Nanobody variants at an interface with serine acetyltransferase

The starting design is a 117-residue nanobody modelled against serine acetyltransferase from Prosthecochloris, with all three CDR loops and part of its framework resting on a surface made mostly of strands and loops. However plausible, the structures and binding effects described here are computed, not measured. Numbering runs sequentially along each chain and follows no antibody scheme.

Target: MGLLKDIRSDLTTYNGKWGEQGFWVMLVYRYGRWRYTIQNGIVRKPFSLLYHVSYKMVQIMTGIELPCEVPVGKNFRIDHFGDIIISGYASFGDNCIIRNGVTVGLKNIEDKTAPRIGNNVNIGAGAKILGNIKIGDNVDIGANAVVITSVPNNSIAVGIPARILKKGPRN

Starting nanobody: QVQLQESGGGLVQAGGSLRLSCKASGIGYNIYLMTWYRQAPGKERELVALIDRGRTPLTVDSVKGRFTISRDNVQNTVYLEMNNLKPEDTAVYYCNAMVRRGLATYWGQGTQVTVSS

The predicted pose of the binder on its target:
Amino acid sequence: MGLLKDIRSDLTTYNGKWGEQGFWVMLVYRYGRWRYTIQNGIVRKPFSLLYHVSYKMVQIMTGIELPCEVPVGKNFRIDHFGDIIISGYASFGDNCIIRNGVTVGLKNIEDKTAPRIGNNVNIGAGAKILGNIKIGDNVDIGANAVVITSVPNNSIAVGIPARILKKGPRN
Amino acid sequence: QVQLQESGGGLVQAGGSLRLSCKASGIGYNIYLMTWYRQAPGKERELVALIDRGRTPLTVDSVKGRFTISRDNVQNTVYLEMNNLKPEDTAVYYCNAMVRRGLATYWGQGTQVTVSS
């Protein structure tokens, strides 16, 4: 809804820890999307300049690239920082977690469709999720897994290339 | 435009070693991910190894312990050290680079590796 409401919601996702680098990325992300509510292109220009400068500064400081074009859902968490790269063609549902070293991107230049990631997806450090694939809901992706095929709901993807396991009951 | 040039392929006896290189040239920007693939005759192209900007090497299980990927950011070159080669490693090896923030990917021409028994 409004920029401040989105920022407060993000801060709650980070347990009030405004010093977390993931929160800084989300702040710039929300500002970036908000600036497109300004309909006049001339009026928007200084806001776009501020966005681009802020984006670059955060990218340098954290190593996290999350373009504002990427739709993300509620409670998007970025745990740790460093070498997180997300394609502008990607999308995320609600309650997703990503960690340092994660790449979400295209496999082939001619295919401008990056991974579409569902709800409640927990992505381990260093994982690579590549290509025109769909990641279902309630999926865990193991650290350093290389996911190049679609993953169904309620699954675990581990290994290089990732193999898919069904989630079982926990005890 | 980024151009990728693979080199270092050739004919080698089983148990031997080769070092493949993939040099990126052109506008030379941020190379986020470099990947080696291979394609044997009559088979689909398959992933072999990849390395990100942080230099974290990842290799597929079938070549783990035998192949090592590394990168030289000064030379804009990625290497695939292939040891204890087997006839089933015979394939054309392709380099792929994910460049720029827009995530454009580029492919090299391929280099032939032939392992004789």
């Amino acid at each position: 809804m409004g920029l401040l409401k989105d920022i407060r919601s993000d801060l709650t996702t980070y347990n009030g820890k405004w010093g977390e680098q993931g929160f800084w990325v989300m702040l710039v992300y929300r500002y970036g999307r908000w600036r497109y509510t300004i309909q006049n292109g001339i009026v928007r220009k200084p806001f776009s300049l501020l966005y681009h400068v802020s984006y670059k500064m955060v990218q340098i400081m954290t190593g996290i690239e999350l373009p504002c074009e990427v739709p993300v859902g509620k409670n998007f968490r970025i745990d740790h920082f460093g070498d997180i790269i997300i394609s502008g063609y990607a999308s995320f549902g609600d309650n997703c977690i990503i960690r340092n070293g994660v790449t979400v991107g295209l496999k082939n230049i001619e295919d401008k469709t990056a991974p579409r990631i569902g709800n409640n997806v927990n992505i381990g450090a260093g994982a690579k999720i590549l290509g025109n694939i769909k990641i279902g809901d309630n999926v865990d992706i193991g650290a350093n897994a290389v996911v190049i095929t679609s993953v169904p709901n309620n699954s675990i993807a581990v290994g290089i290339p990732a193999r898919i396991l069904k989630k079982g009951p926990r005890n | 435009q980024v151009q990728l040039q693979e080199s270092g392929g050739g004919l080698v006896q089983a148990g031997g070693s080769l070092r493949l290189s993939c040099k990126a040239s052109g506008i030379g920007y941020n190379i986020y991910l470099m990947t080696w693939y291979r394609q044997a005759p009559g088979k689909e192209r398959e992933l072999v190894a990849l390395i990100d900007r942080g230099r974290t090497p990842l290799t597929v299980d079938s070549v783990k312990g035998r192949f090592t990927i590394s990168r030289d950011n000064v030379q804009n070159t990625v290497y695939l050290e292939m040891n204890n080669l087997k006839p089933e490693d015979t394939a054309v090896y392709y380099c792929n680079a994910m460049v720029r923030r827009g995530l454009a990917t580029y492919w090299g021409q391929g280099t032939q590796v032939t392992v004789s028994s």

Binder D52 forms a salt bridge with target K128, which binder L33 also touches. Binder Y32 and R53 reach the acidic target residues E65 and D83, respectively. The binder's L47, L50, L58 and V60 cover a hydrophobic patch of target V146, I160 and P161, while CDR3 lies along the target from T103 to I109.

(1) The first variant combines D52Y and M98Y, replacing the aspartate paired with target K128 and a methionine resting on target T103 and G105. It underperforms the starting design in silico by a wide margin. No reliable binding pose emerges. The lost charge or the bulk of either ring could be responsible.

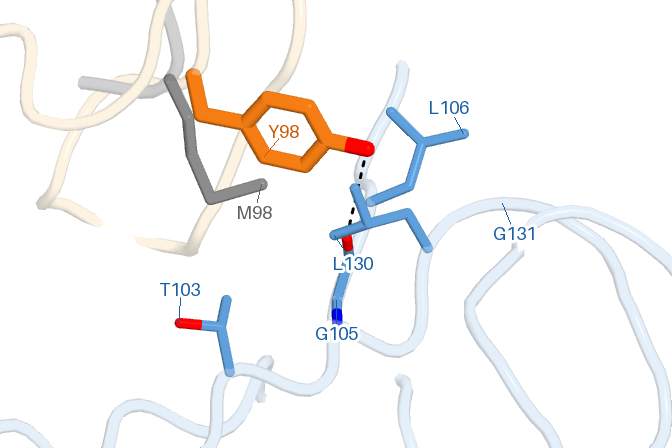
Binder edit M98Y near target T103, G105, L106 and L130, with the old side chain in gray, the new one in orange and target residues in blue. Throughout, dashed lines are the polar contacts of just the one model drawn; a bond that most other predictions lack is treated as absent in the text.

(2) D52Q alone exchanges the partner of target K128 for a longer, neutral amide. The modelled interaction gets weaker, and the nanobody's placement is uncertain. Glutamine can hydrogen-bond but cannot form a salt bridge, which suggests that polarity alone is insufficient here.

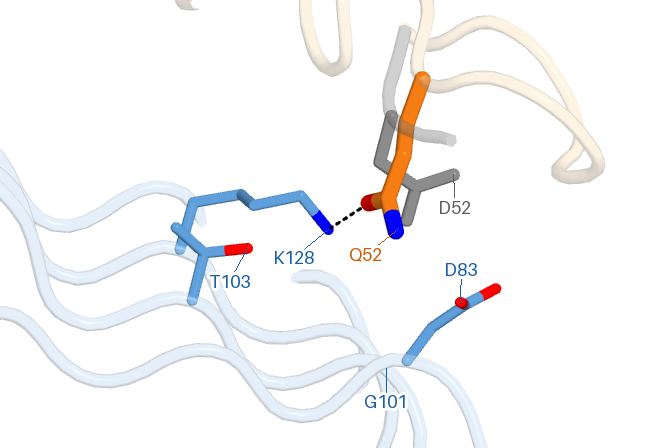
Binder edit D52Q beside target D83, G101, T103 and K128.

(3) A104L enlarges a CDR3 alanine that only grazes target I109. The edit is expected to hurt considerably, so the starting design stays. With no dependable pose, the contacts offer no explanation.

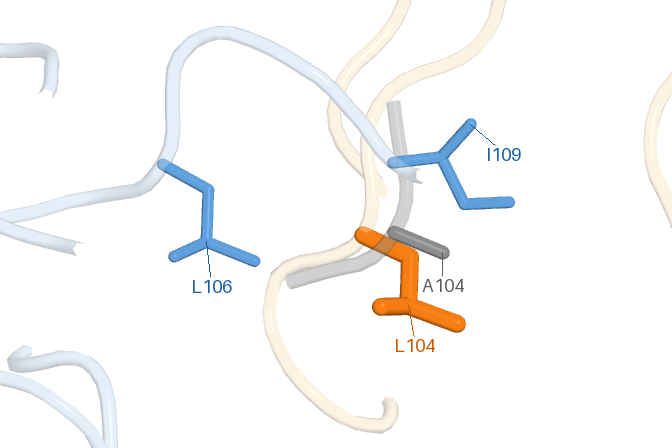
Binder edit A104L with target L106 and I109.

(4) Y32H and L103A are made together. The tyrosine hydrogen-bonds to target E65 and lies against I85, and the leucine touches target S87. The modelled interface improves, making this the best design so far. Binder H32 stays against target I85 and hydrogen-bonds to T103, while binder A103 still reaches S87. Binder R100 gains salt bridges with target E65 and D83 and contact with I85, as binder R53 loses its bridge to D83. The smaller ring may give R100 access to the acidic patch, although neither edit can be credited separately.

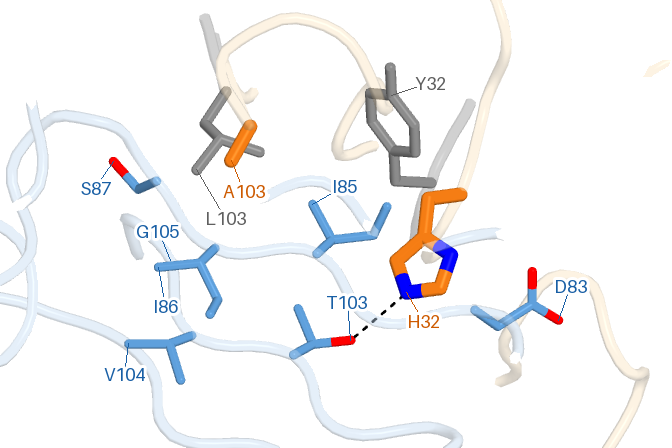
Binder edits Y32H and L103A among target D83, I85, S87 and T103.

(5) L33W and R100Y are added to that design. Binder L33 sits against target K128 and L130, while R100 engages target E65, D83, I85 and the backbone of G63. In silico the variant underperforms badly, and its pose is unresolved. Tyrosine cannot replace arginine's charge, and tryptophan may crowd K128; either could account for the loss.

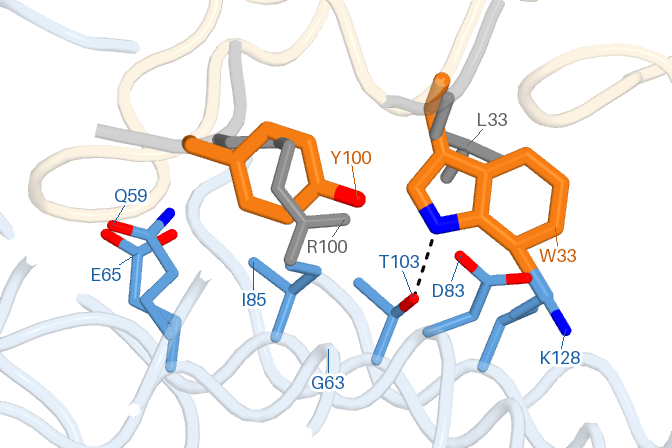
Binder edits L33W and R100Y with target G63, E65, D83, I85 and K128.

(6) D52W puts an indole in place of the carboxylate that pairs with target K128. The modelled interaction becomes much weaker, with no trustworthy pose. Since glutamine also underperforms here, the missing charge is a likely common cause, perhaps compounded by bulk.

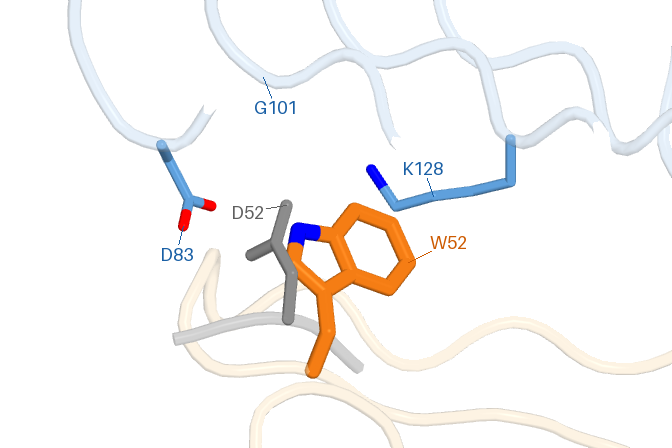
Binder edit D52W near target D83, G101 and K128.

(7) T56I and L58I alter CDR2, where the threonine brushes target N144 and the leucine rests on N144 and I160. The modelled interface deteriorates sharply, and new contacts cannot be assigned. Isoleucine's branch near the backbone may fit poorly at 58, or the hydroxyl may be missed at 56, but the pair leaves this open.

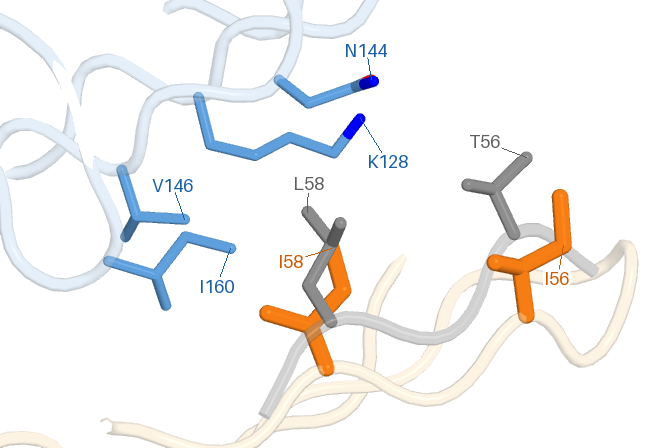
Binder edits T56I and L58I beside target K128, N144, V146 and I160.

(8) T105A trims a CDR3 threonine that, in the best design so far, leans on target L106. This edit is expected to help and is carried forward with Y32H and L103A. Binder A105 contacts target K107 and makes a main-chain hydrogen bond with I109, and binder A103 gains a similar bond with target L106. In the framework, W107 trades its hydrogen bond to target N108 for packing, and L47 reaches target P161. A smaller side chain probably lets the two backbones settle together.

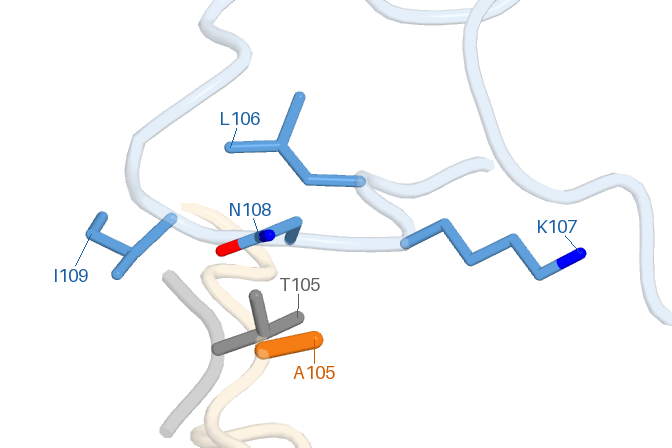
Binder edit T105A along target L106, K107, N108 and I109.

(9) D52P and A105L replace the aspartate facing target K128 and the new alanine beside target K107 and I109. The pair greatly underperforms the best design so far in silico, and the prediction settles on no clear arrangement. Proline removes the charge and constrains CDR2, while leucine may obstruct the close approach of CDR3; their effects cannot be separated.

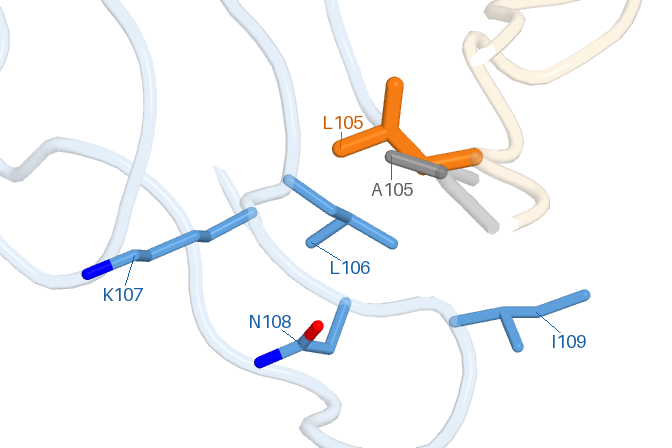
Binder edit A105L along target L106, K107, N108 and I109.

(10) L58Q substitutes an amide for the leucine lying on target N144 and I160. The modelled interaction gets stronger, and the edit is kept. Binder Q58 retains the I160 contact and adds hydrogen bonds to target K128 and the backbone of N144, while binder L50 now touches K128. Glutamine seems suited to this border of the hydrophobic patch, where its methylenes can pack and its tip can find polar partners.

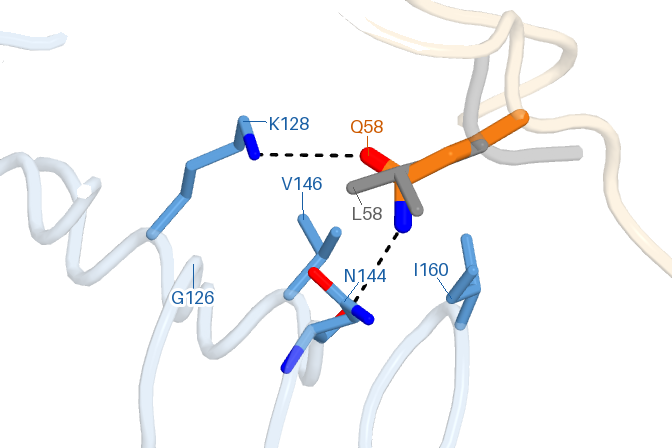
Binder edit L58Q among target G126, K128, N144, V146 and I160.

(11) R55G is combined with A104L. The arginine makes only glancing contact with target D83 and G101, and the alanine by now rests against target I109. The modelled interaction is essentially unchanged, and neither edit is adopted. Binder G55 has no persistent partner, while L104 still meets I109. Unless the edits offset each other, the arginine appears to contribute little.

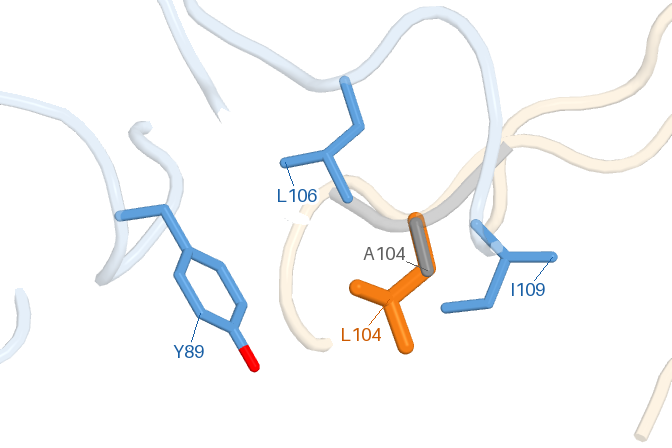
Binder edit A104L near target Y89, L106 and I109.

(12) A104L is next made alone, on the same alanine against target I109. It performs about as well in silico as the best design so far, which is retained. Leucine keeps that contact and finds no new partner. The same edit is very costly in the starting design (variant 3), so its effect depends on context, possibly because the intervening edits seat CDR3 differently.

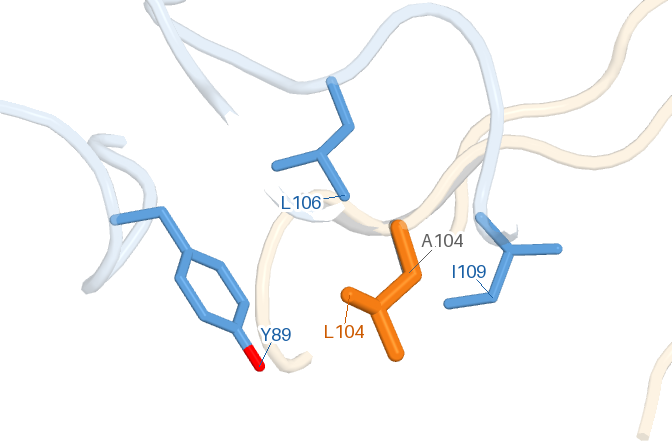
Binder edit A104L with target Y89, L106 and I109.

(13) H32N and D52Y change the histidine that meets target I85 and T103, and the aspartate that pairs with target K128 while lying near the like-charged D83. Together they are expected to hurt severely. No credible pose is obtained. Any relief of repulsion from D83 is apparently outweighed, plausibly by loss of the salt bridge, although H32N may also contribute.

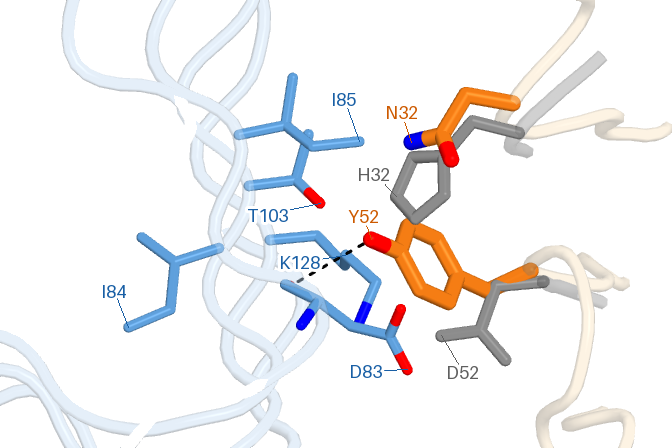
Binder edits H32N and D52Y beside target D83, I85, T103 and K128.

(14) A105M lengthens the alanine that touches target K107 and bonds to the main chain of I109. The result is a large deterioration of the modelled interface. Methionine reaches target L106, K107 and L130, but the main-chain bond disappears. Binder Y37 and N96 also lose their contacts with target K107, and binder Y106 leaves target I109. The longer side chain probably wedges CDR3 away, consistent with alanine outperforming threonine and with the leucine in variant 9.

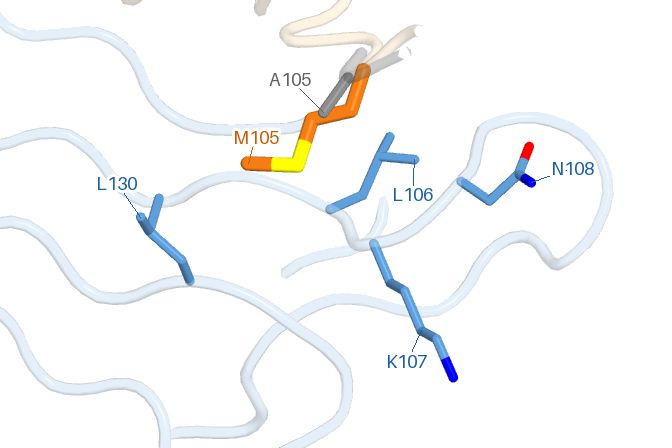
Binder edit A105M among target L106, K107, N108 and L130.

(15) N96T and R100L replace an asparagine hydrogen-bonded to the backbone of target K107 and the arginine bridging target E65 and D83. The modelled interaction weakens. Binder T96 makes no lasting contact, and L100 keeps only the packing against target I85. Both edits remove polar interactions, so either may explain the decline.

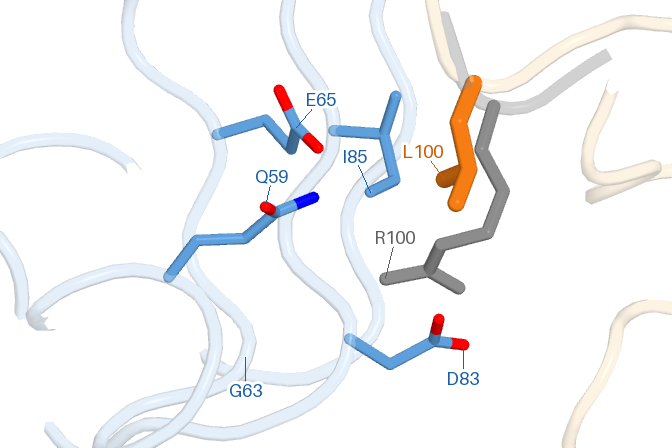
Binder edit R100L near target Q59, G63, E65, D83 and I85.

(16) Q58N shortens by one methylene the glutamine that bonds to target K128 and the N144 backbone. This variant underperforms in silico. Binder N58 still touches target I160, but the hydrogen bonds are gone, as is the contact between binder L50 and K128. The amide seems to need glutamine's reach.

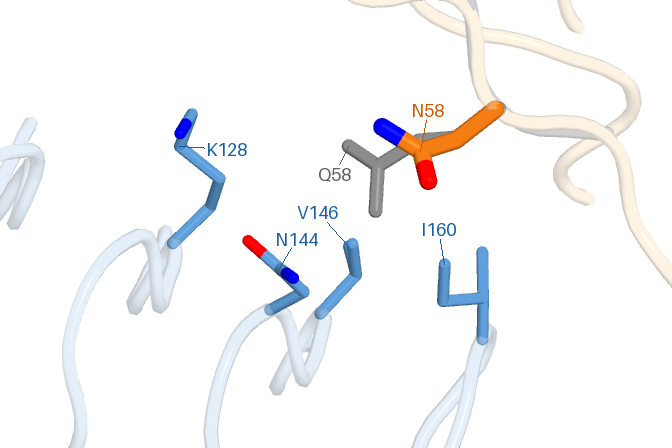
Binder edit Q58N beside target K128, N144, V146 and I160.

The best design overall is variant 10, which carries Y32H, L58Q, L103A and T105A. It far outperforms the starting design in silico, although confidence in its predicted interface is only moderate.

Final nanobody: QVQLQESGGGLVQAGGSLRLSCKASGIGYNIHLMTWYRQAPGKERELVALIDRGRTPQTVDSVKGRFTISRDNVQNTVYLEMNNLKPEDTAVYYCNAMVRRGAAAYWGQGTQVTVSS

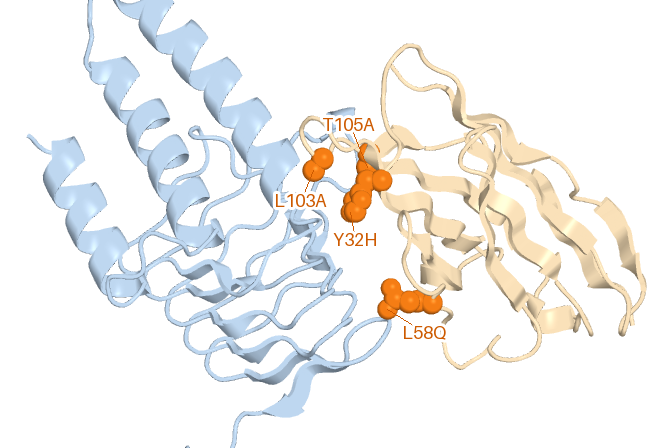
The whole final complex, with the target in pale blue, the binder in pale orange and side chains that differ from the start as orange spheres.

The predictions favor a binder that surrounds target K128, with aspartate at 52 for the salt bridge, glutamine at 58 for hydrogen bonds and leucines at 33 and 50 for packing. Framework L47 and V60 cover the neighbouring hydrophobic patch, though neither is varied here. Arginine at binder position 100 complements target E65 and D83, and histidine at 32 fits beside target I85 and T103, with a benefit seen only together with alanine at binder position 103. Along target L106 to I109, the models prefer close backbone contact, supported by a small alanine at binder position 105 and a hydrogen bond from binder N96.

The predictions disfavor replacing binder D52, shortening Q58 or enlarging A105, and both paired variants that remove R100 also underperform. Leucine at binder position 104 is at best neutral. Across this surface, matched charges, polar side chains of sufficient reach and room for main-chain hydrogen bonds are expected to help more than added hydrophobic bulk.